# Side-chain changes in a nanobody against a putative 5'(3')-deoxyribonucleotidase

The target is the putative 5'(3')-deoxyribonucleotidase of Chlorobaculum tepidum.

Target sequence: MGTRWFAKNTTMSKNSIVIGVDLDGVCADFYGRMRQIASEWFERPIDELPEEVSWGLSEWGITNPSQYDSLHRFAVTQRELFSSMEAIPGARKYLRQLSDEGFRIRIITHRLFIHYFHATAVQQTVNWLDSHGIPYWDLCFVKEKTQVGADIYIEDSPENVAQLRGRGLFTICFGNSTNRHIEELRAASWQDVYDMIKAFVT

Starting nanobody, numbered sequentially along the chain: EVQLVESGGGVVQPGGSLRLSCAASGFTSSNRFMYWYRQAAGIERELIATIEPNGKISYVDSVKGRFTISRDNSENTMYLQMNSLRAEDTGLYYCARYRVGGGVRPYWGQGTLVTVSS

The two are predicted to dock like this:
Amino acid sequence: MGTRWFAKNTTMSKNSIVIGVDLDGVCADFYGRMRQIASEWFERPIDELPEEVSWGLSEWGITNPSQYDSLHRFAVTQRELFSSMEAIPGARKYLRQLSDEGFRIRIITHRLFIHYFHATAVQQTVNWLDSHGIPYWDLCFVKEKTQVGADIYIEDSPENVAQLRGRGLFTICFGNSTNRHIEELRAASWQDVYDMIKAFVT
Amino acid sequence: EVQLVESGGGVVQPGGSLRLSCAASGFTSSNRFMYWYRQAAGIERELIATIEPNGKISYVDSVKGRFTISRDNSENTMYLQMNSLRAEDTGLYYCARYRVGGGVRPYWGQGTLVTVSS
């Protein structure tokens, strides 16, 4: 019987704070890229599609979940949505700075929802992260963010923010037009995210 | 070392008021994120109010306009003034602060019970 690893494990990395970071709407400009794709999909000039949207994108003429799913599937499978988004300003800079300061960056994203296209979604996601220089220690594809441990969460989804906070987890809401009703622990920029994290850990 | 002690709960009629206290020890609460949560029977805890180190205070819609946070920094104590209480406000009220290092866990007290009944 060999020596078990846990017998020599004296501590977890207790100085290593894990930051759980969402991609869409937090690091990657999902709404900006989707607006371009929706313009093509509906055959409407882009200036007819509002930049400020609610969850579900009804402002662009999406009237039900099935219609949203069709557009989303087209975006991922035919227009490389996950590899073609621009980075949200400051994401690379401040995630690099946090990583250099000893925080462990854990990417937690829900992107495996299209049957038979999991490889496509994963490949686009990794390519995007590499090409934009986003540092990460972990990359987690999960629907339920609470199934993955982190010390700090950064989210834009109202449902995810509510779920995480309901479990007592420190969750920063990254502000955009879909989540304006959430005023608590709200960041308007990556600088705000950084400042909140530094105040939290001090 | 770090402790949060909630007090001020009780039984009150609808439309009544209560003032809850959260006495902090082992840290200075005025430079920390502080929270009020509540929990009704059979429901997960609900974040209801936050105060940030910069003094920003935010409330969820269900309590906005009826509940007010204040601080007494000389006593290291946070208060929750609850006015116009309703039956759905019944529950166990906690103040919270997150622990840092070795994994993030909230520091909770035992809570203080608020019962709104006629």

All structures and effects on binding here are a model's predictions, presumably reasonable but not measured.

## Variant 1: P106→H

Changing P106 in the binder's CDR3 to histidine greatly reduces predicted binding. The proline rests against target G168, whereas with histidine the nanobody cannot be placed reliably on the target. Glycine has no side chain, so packing here means approaching the target's backbone closely, which may suit an aliphatic group better than a polar aromatic ring. The starting design remains the parent sequence, the best so far and the basis for the next change.

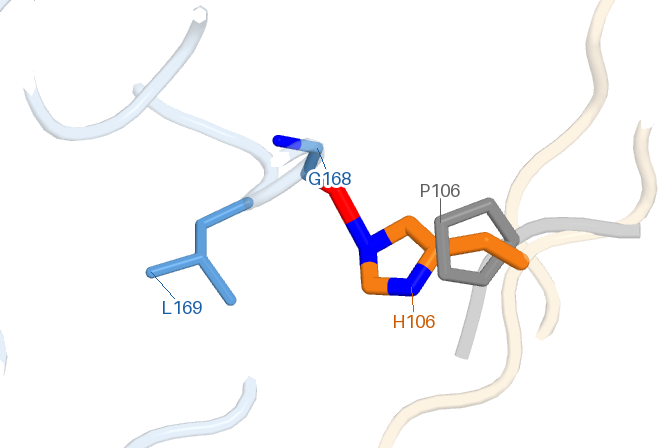
P106→H near target G168 and L169, with the old side chain in gray, the new one in orange and target residues in blue. Here and below, any dashes link polar atoms that lie close in one sampled model; the description keeps to bonds found in a majority of the models.

## Variant 2: F33→L

With F33→L in CDR1, computed binding goes down sharply. F33 lies against a hydrophobic patch formed by target F170, L185, M196, A199 and F200, and the leucine variant has no well-defined binding position. Leucine is also hydrophobic, so the patch probably calls for the size and flat shape of a phenyl ring as well. F33 stays.

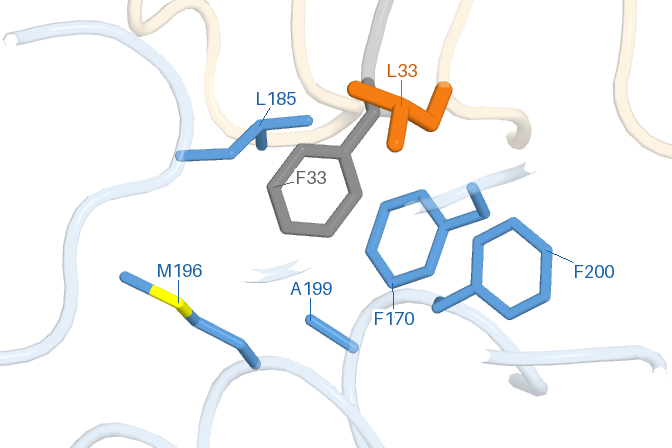
F33→L with target F170, L185, M196, A199 and F200.

## Variant 3: E52→L

The CDR2 change E52→L leaves predicted binding essentially unchanged. The glutamate touches target L185, while the leucine finds no lasting partner.

Elsewhere, binder V60 gains a backbone hydrogen bond to target E184, but binder S58 loses its packing against target E183 and E184, and binder V104 loses its backbone bond to target D151. Like charges also draw close: binder R32 to target K8, and binder D61 to target E183. These shifts appear to have little net effect, and the parent sequence keeps E52.

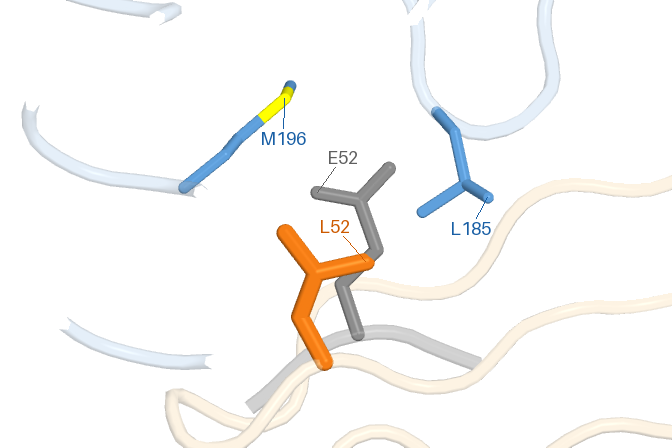
E52→L beside target L185 and M196.

## Variant 4: Y98→W

A variant carrying Y98→W in CDR3 ranks far lower. The tyrosine hydrogen-bonds to the backbone of target G168 and sits against target G168, L169, F170 and F200. With tryptophan, the arrangement of the complex becomes uncertain. The side chain is still aromatic, but its double ring may be too wide for this space. The change is dropped.

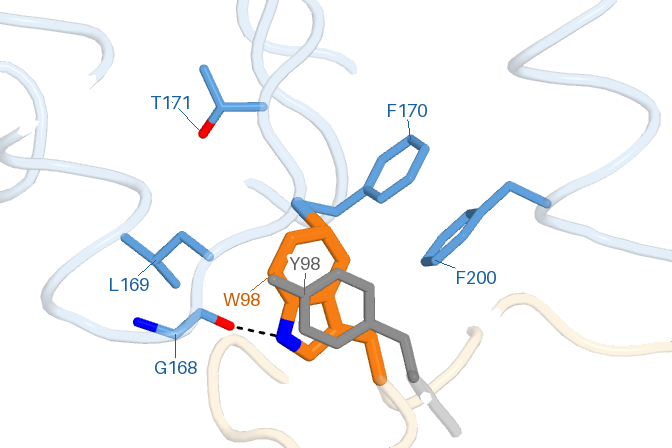
Y98→W among target G168, L169, F170, T171 and F200.

## Variant 5: R32→N

Predicted binding is much weaker after R32→N in CDR1. The arginine forms a hydrogen bond to the backbone of target T202, and no dependable complex emerges with asparagine. The change both shortens the side chain and removes a positive charge, and either could matter more than the bond itself. The parent sequence retains R32.

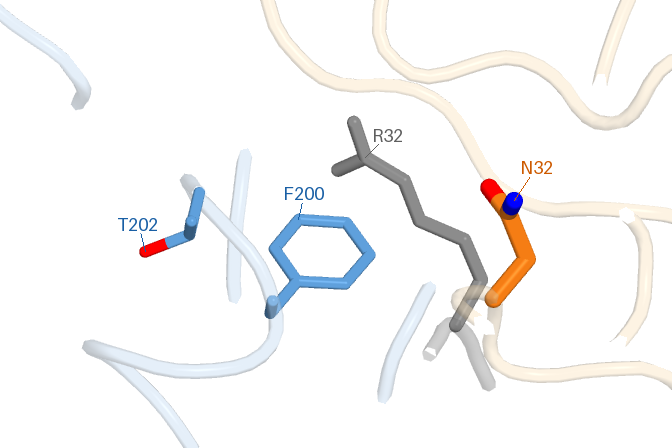
R32→N near target F200 and T202.

## Variant 6: G101→Y

Putting tyrosine in place of G101 in CDR3 reduces predicted binding. The glycine has no consistent contact with the target, and the tyrosine variant's placement is unclear, so contacts do not explain the result. A bulky, rigid ring may be hard to accommodate at this point in the loop. G101 is kept.

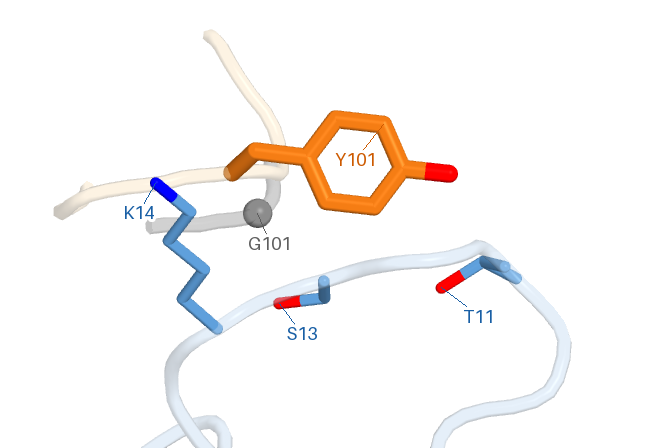
G101→Y with target T11, S13 and K14.

## Variant 7: R32→K + G102→D + R105→Y

Combining R32→K in CDR1 with G102→D and R105→Y in CDR3 greatly improves predicted binding. The contacts say little about why. K32 gives up the arginine's hydrogen bond to target T202, so that bond appears dispensable. D102 only grazes target K14 and S16, where the glycine had no regular partner, and neither residue at binder position 105 holds a stable contact.

The CDR3 changes make the loop less positive, which might help near target K14, but this variant alone cannot assign credit to any one change. All three enter the parent sequence.

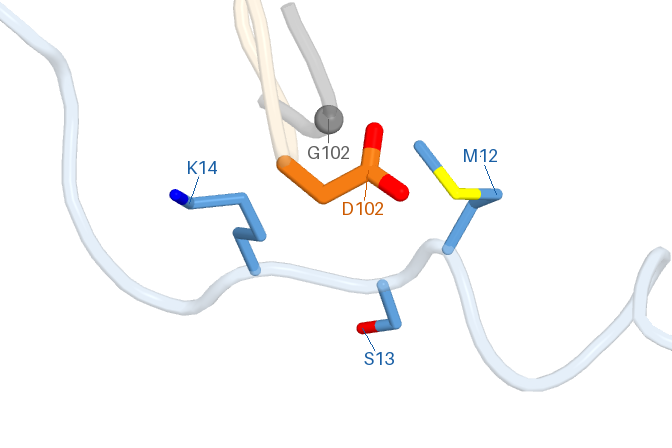
G102→D beside target M12, S13 and K14.

## Variant 8: Y98→I

On the new parent sequence, Y98→I in CDR3 sends computed binding down steeply. The tyrosine bonds to the backbone of target G168 and lies against target G168, F170 and F200. With isoleucine, the nanobody has no trustworthy position. A shorter, branched side chain probably cannot reproduce the way a ring meets the target's phenylalanines. Y98 remains.

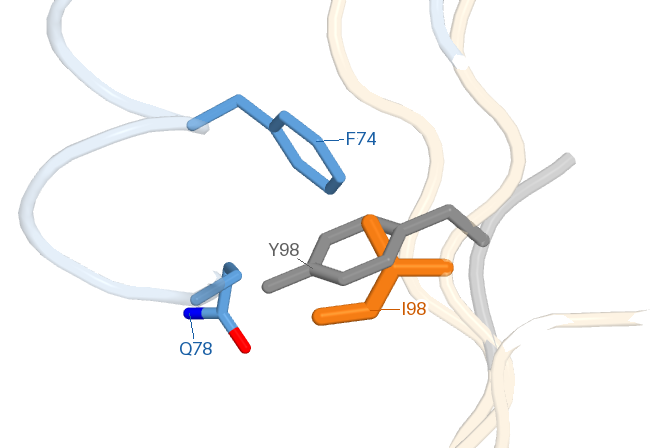
Y98→I, with the old binder laid onto the new pose and target F74 and Q78 drawn.

## Variant 9: D102→G

Returning D102 in CDR3 to glycine makes predicted binding weaker. The aspartate brushes target K14 and S16, and the glycine brushes only K14. Binder V104 gains contact with target I17, while binder L47 loses contact with target R165.

This reversal isolates one change from variant 7 and indicates that D102 contributes despite its faint contacts. Attraction to target K14 is a plausible reason, since opposite charges interact without tight packing. D102 is retained.

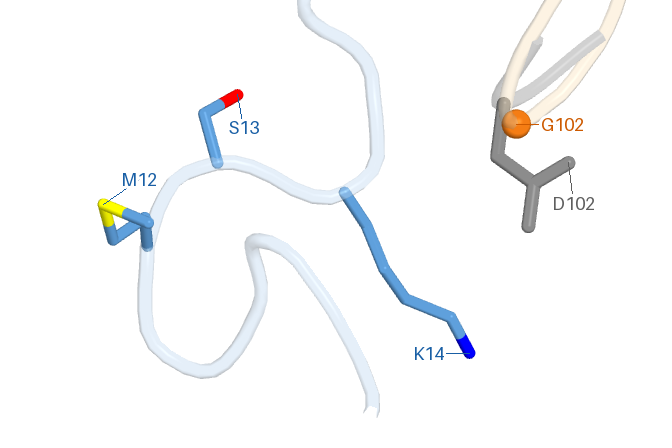
D102→G beside target M12, S13 and K14.

## Variant 10: Y35→V

Computed binding goes up with Y35→V in CDR1. The tyrosine lies against target F170 and L185, whereas the smaller valine makes no sustained contact.

The gains appear elsewhere, as binder Y37, L47 and P106 settle against target R165, E184 and G168, respectively. In exchange, binder Y98 loses its hydrogen bond and packing with target G168, and binder V104 loses its backbone bond to target D151. Removing a large ring may let the surrounding surface seat better, so a residue that touches the target can still be worth shrinking. V35 joins the parent sequence.

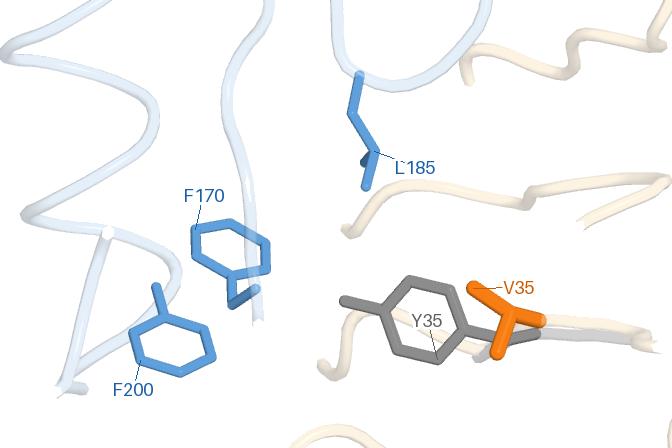
Y35→V with target F170, L185 and F200.

## Variant 11: Y98→Q

Replacing Y98 in CDR3 with glutamine greatly reduces predicted binding. In this parent sequence the tyrosine contacts target F170, L185 and F200, and the glutamine variant yields no reliable arrangement. The hydrogen bond to target G168 is already absent, which suggests that the ring's packing is what a flexible, polar amide fails to replace. The tyrosine stays.

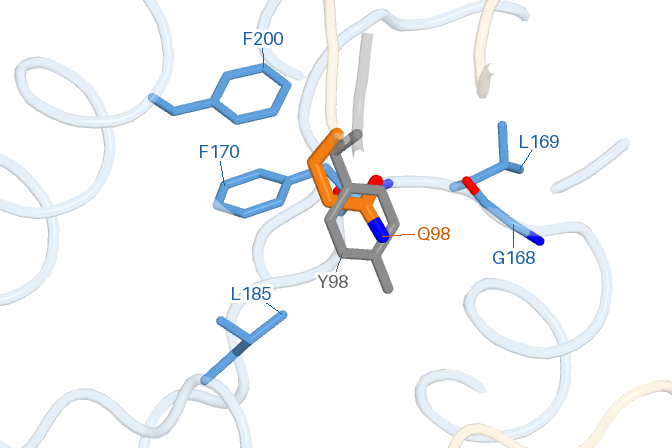
Y98→Q among target G168, L169, F170, L185 and F200.

## Variant 12: F33→W

The CDR1 variant F33→W ranks far below the parent sequence. F33 still occupies the patch of target F170, L185, M196, A199 and F200, and tryptophan leaves the binding position unresolved. Together with the leucine result, this points to a close fit in which neither a smaller nor a larger hydrophobic group substitutes for phenylalanine. The change is set aside.

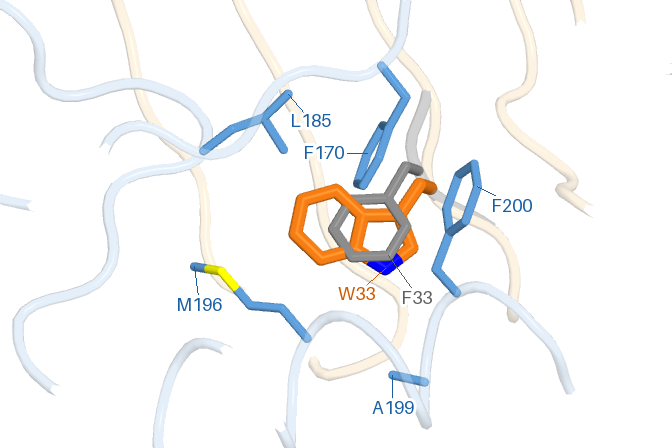
F33→W with target F170, L185, M196, A199 and F200.

## Variant 13: G101→R

Predicted binding is about the same with G101→R in CDR3. The glycine only skims target D151, while the arginine lies against target N15 and hydrogen-bonds to its backbone. Binder K32 also gains a bond to the backbone of target T202 and binder V104 meets target L169, but binder Y37 loses its packing against target R165.

Flexible arginine seems easier to accommodate here than tyrosine was in the starting design. Its new contacts may only repay the cost of ordering a long side chain and stripping away its water. The parent sequence keeps G101.

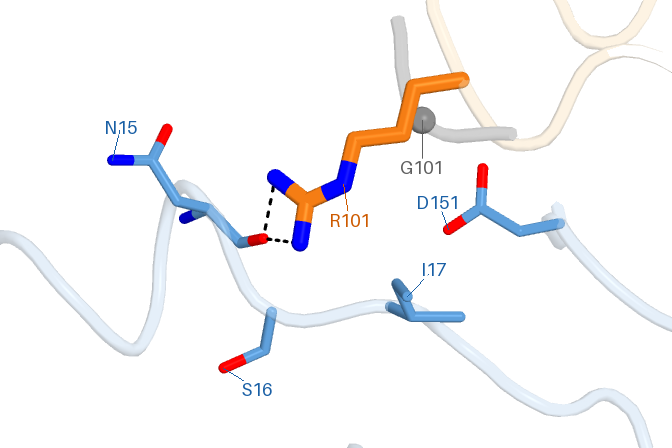
G101→R near target N15, S16, I17 and D151.

## Variant 14: Y98→H + D102→F + Y105→R

Making Y98→H, D102→F and Y105→R together in CDR3 lowers computed binding. H98 keeps the tyrosine's contacts with target F170 and F200, loses target L185, and both touches target G168 and bonds to its backbone. F102 meets target V18 and G149 and forms a backbone hydrogen bond to target D151, whereas D102 has no persistent contact in this parent sequence.

R105 loses the packing that Y105 now makes against target R167 and L169. Binder G101 gains a backbone bond to target D151, and binder Y37 no longer rests against target R165. The loss of either tyrosine or the loop's more positive charge could outweigh the new contacts, but the effects cannot be separated. None of the changes is carried forward.

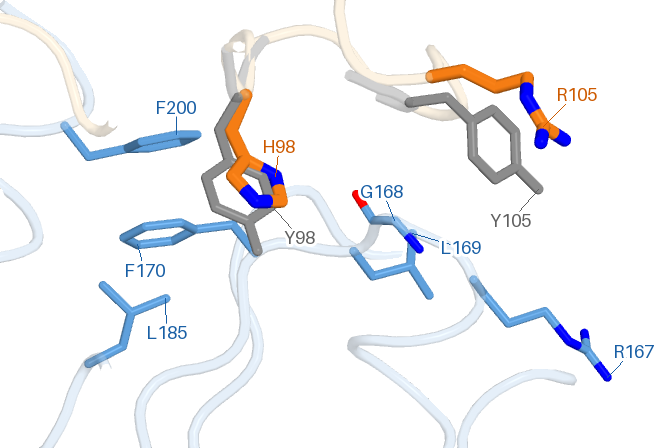
Y98→H + Y105→R with target R167, G168, L169, F170, L185 and F200.

## Variant 15: P106→I

With P106→I in CDR3, predicted binding is stronger. Isoleucine rests against target G168 just as proline does, while nearby binder V104 regains its backbone hydrogen bond to target D151 and gains contact with target F200. Releasing proline's backbone constraint may let the loop adjust, and isoleucine, unlike histidine, preserves an aliphatic surface. I106 becomes part of the parent sequence.

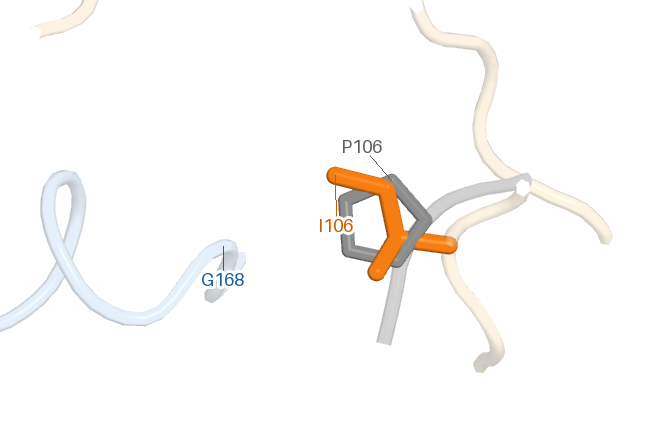
P106→I beside target G168.

## Variant 16: P53→W

The CDR2 change P53→W leaves computed binding roughly level. The proline has no regular partner, while the tryptophan reaches target A199. Binder N31 gains contact with target F200, and binder R45 and E52 bond to the backbones of target G166 and L185, respectively.

However, binder F33 loses contact with target M196 and A199, and binder T50 with target E184. The added ring appears to trade existing contacts for new ones, and it is not adopted.

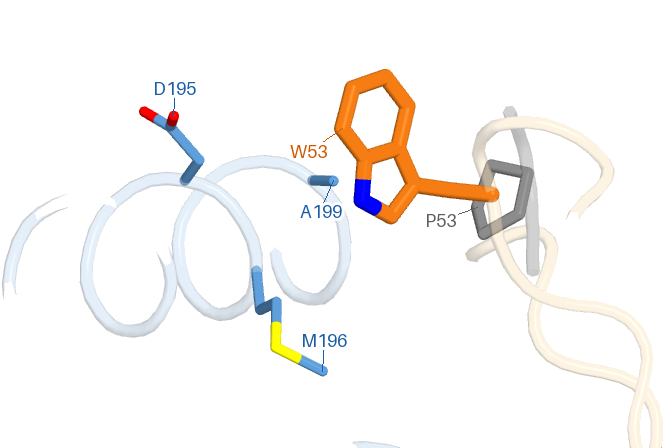
P53→W near target D195, M196 and A199.

## The resulting design: R32→K + Y35→V + G102→D + R105→Y + P106→I

Variant 15 is the best overall. Its predicted binding is far stronger than that of the starting nanobody, and its interface is modelled with confidence.

Final sequence: EVQLVESGGGVVQPGGSLRLSCAASGFTSSNKFMVWYRQAAGIERELIATIEPNGKISYVDSVKGRFTISRDNSENTMYLQMNSLRAEDTGLYYCARYRVGDGVYIYWGQGTLVTVSS

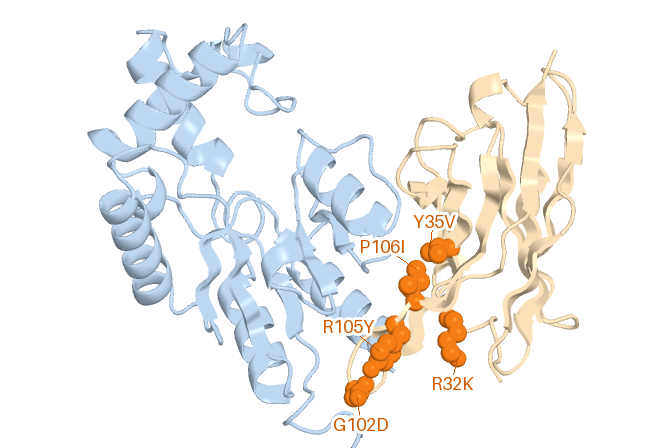
The whole final complex, with the target in pale blue, the binder in pale orange and the side chains that differ from the start as orange spheres.

## What this target wants from a binder

The predictions favor closely fitted aromatic rings against the hydrophobic surface around target F170 and F200: phenylalanine at binder position 33 and tyrosine at 98. The small hydrophobic side chains of binder V100 and V104 add to the packing around target F200, and the V104 backbone bonds to target D151.

A more polar region supports this core. Binder Y37 bonds to the backbone of target R165, binder L47 and T50 lie against target E184, and binder S58 and K64 engage target E183 through a hydrogen bond and a salt bridge, respectively. These positions are not varied, so their best side chains remain open.

Around the core, the predictions favor a small side chain such as valine at binder position 35, aliphatic isoleucine at 106 and acidic aspartate at 102. Binder K32 and Y105 belong to a favored combination, though their separate contributions are unknown.

The changes to avoid in the binder are leucine or tryptophan at 33; tryptophan, isoleucine or glutamine at 98; asparagine at 32; tyrosine at 101; and histidine at 106. Extra contacts from tryptophan at 53 or arginine at 101 bring no clear predicted gain, so the fit of the aromatic core appears to matter more than adding contacts around it.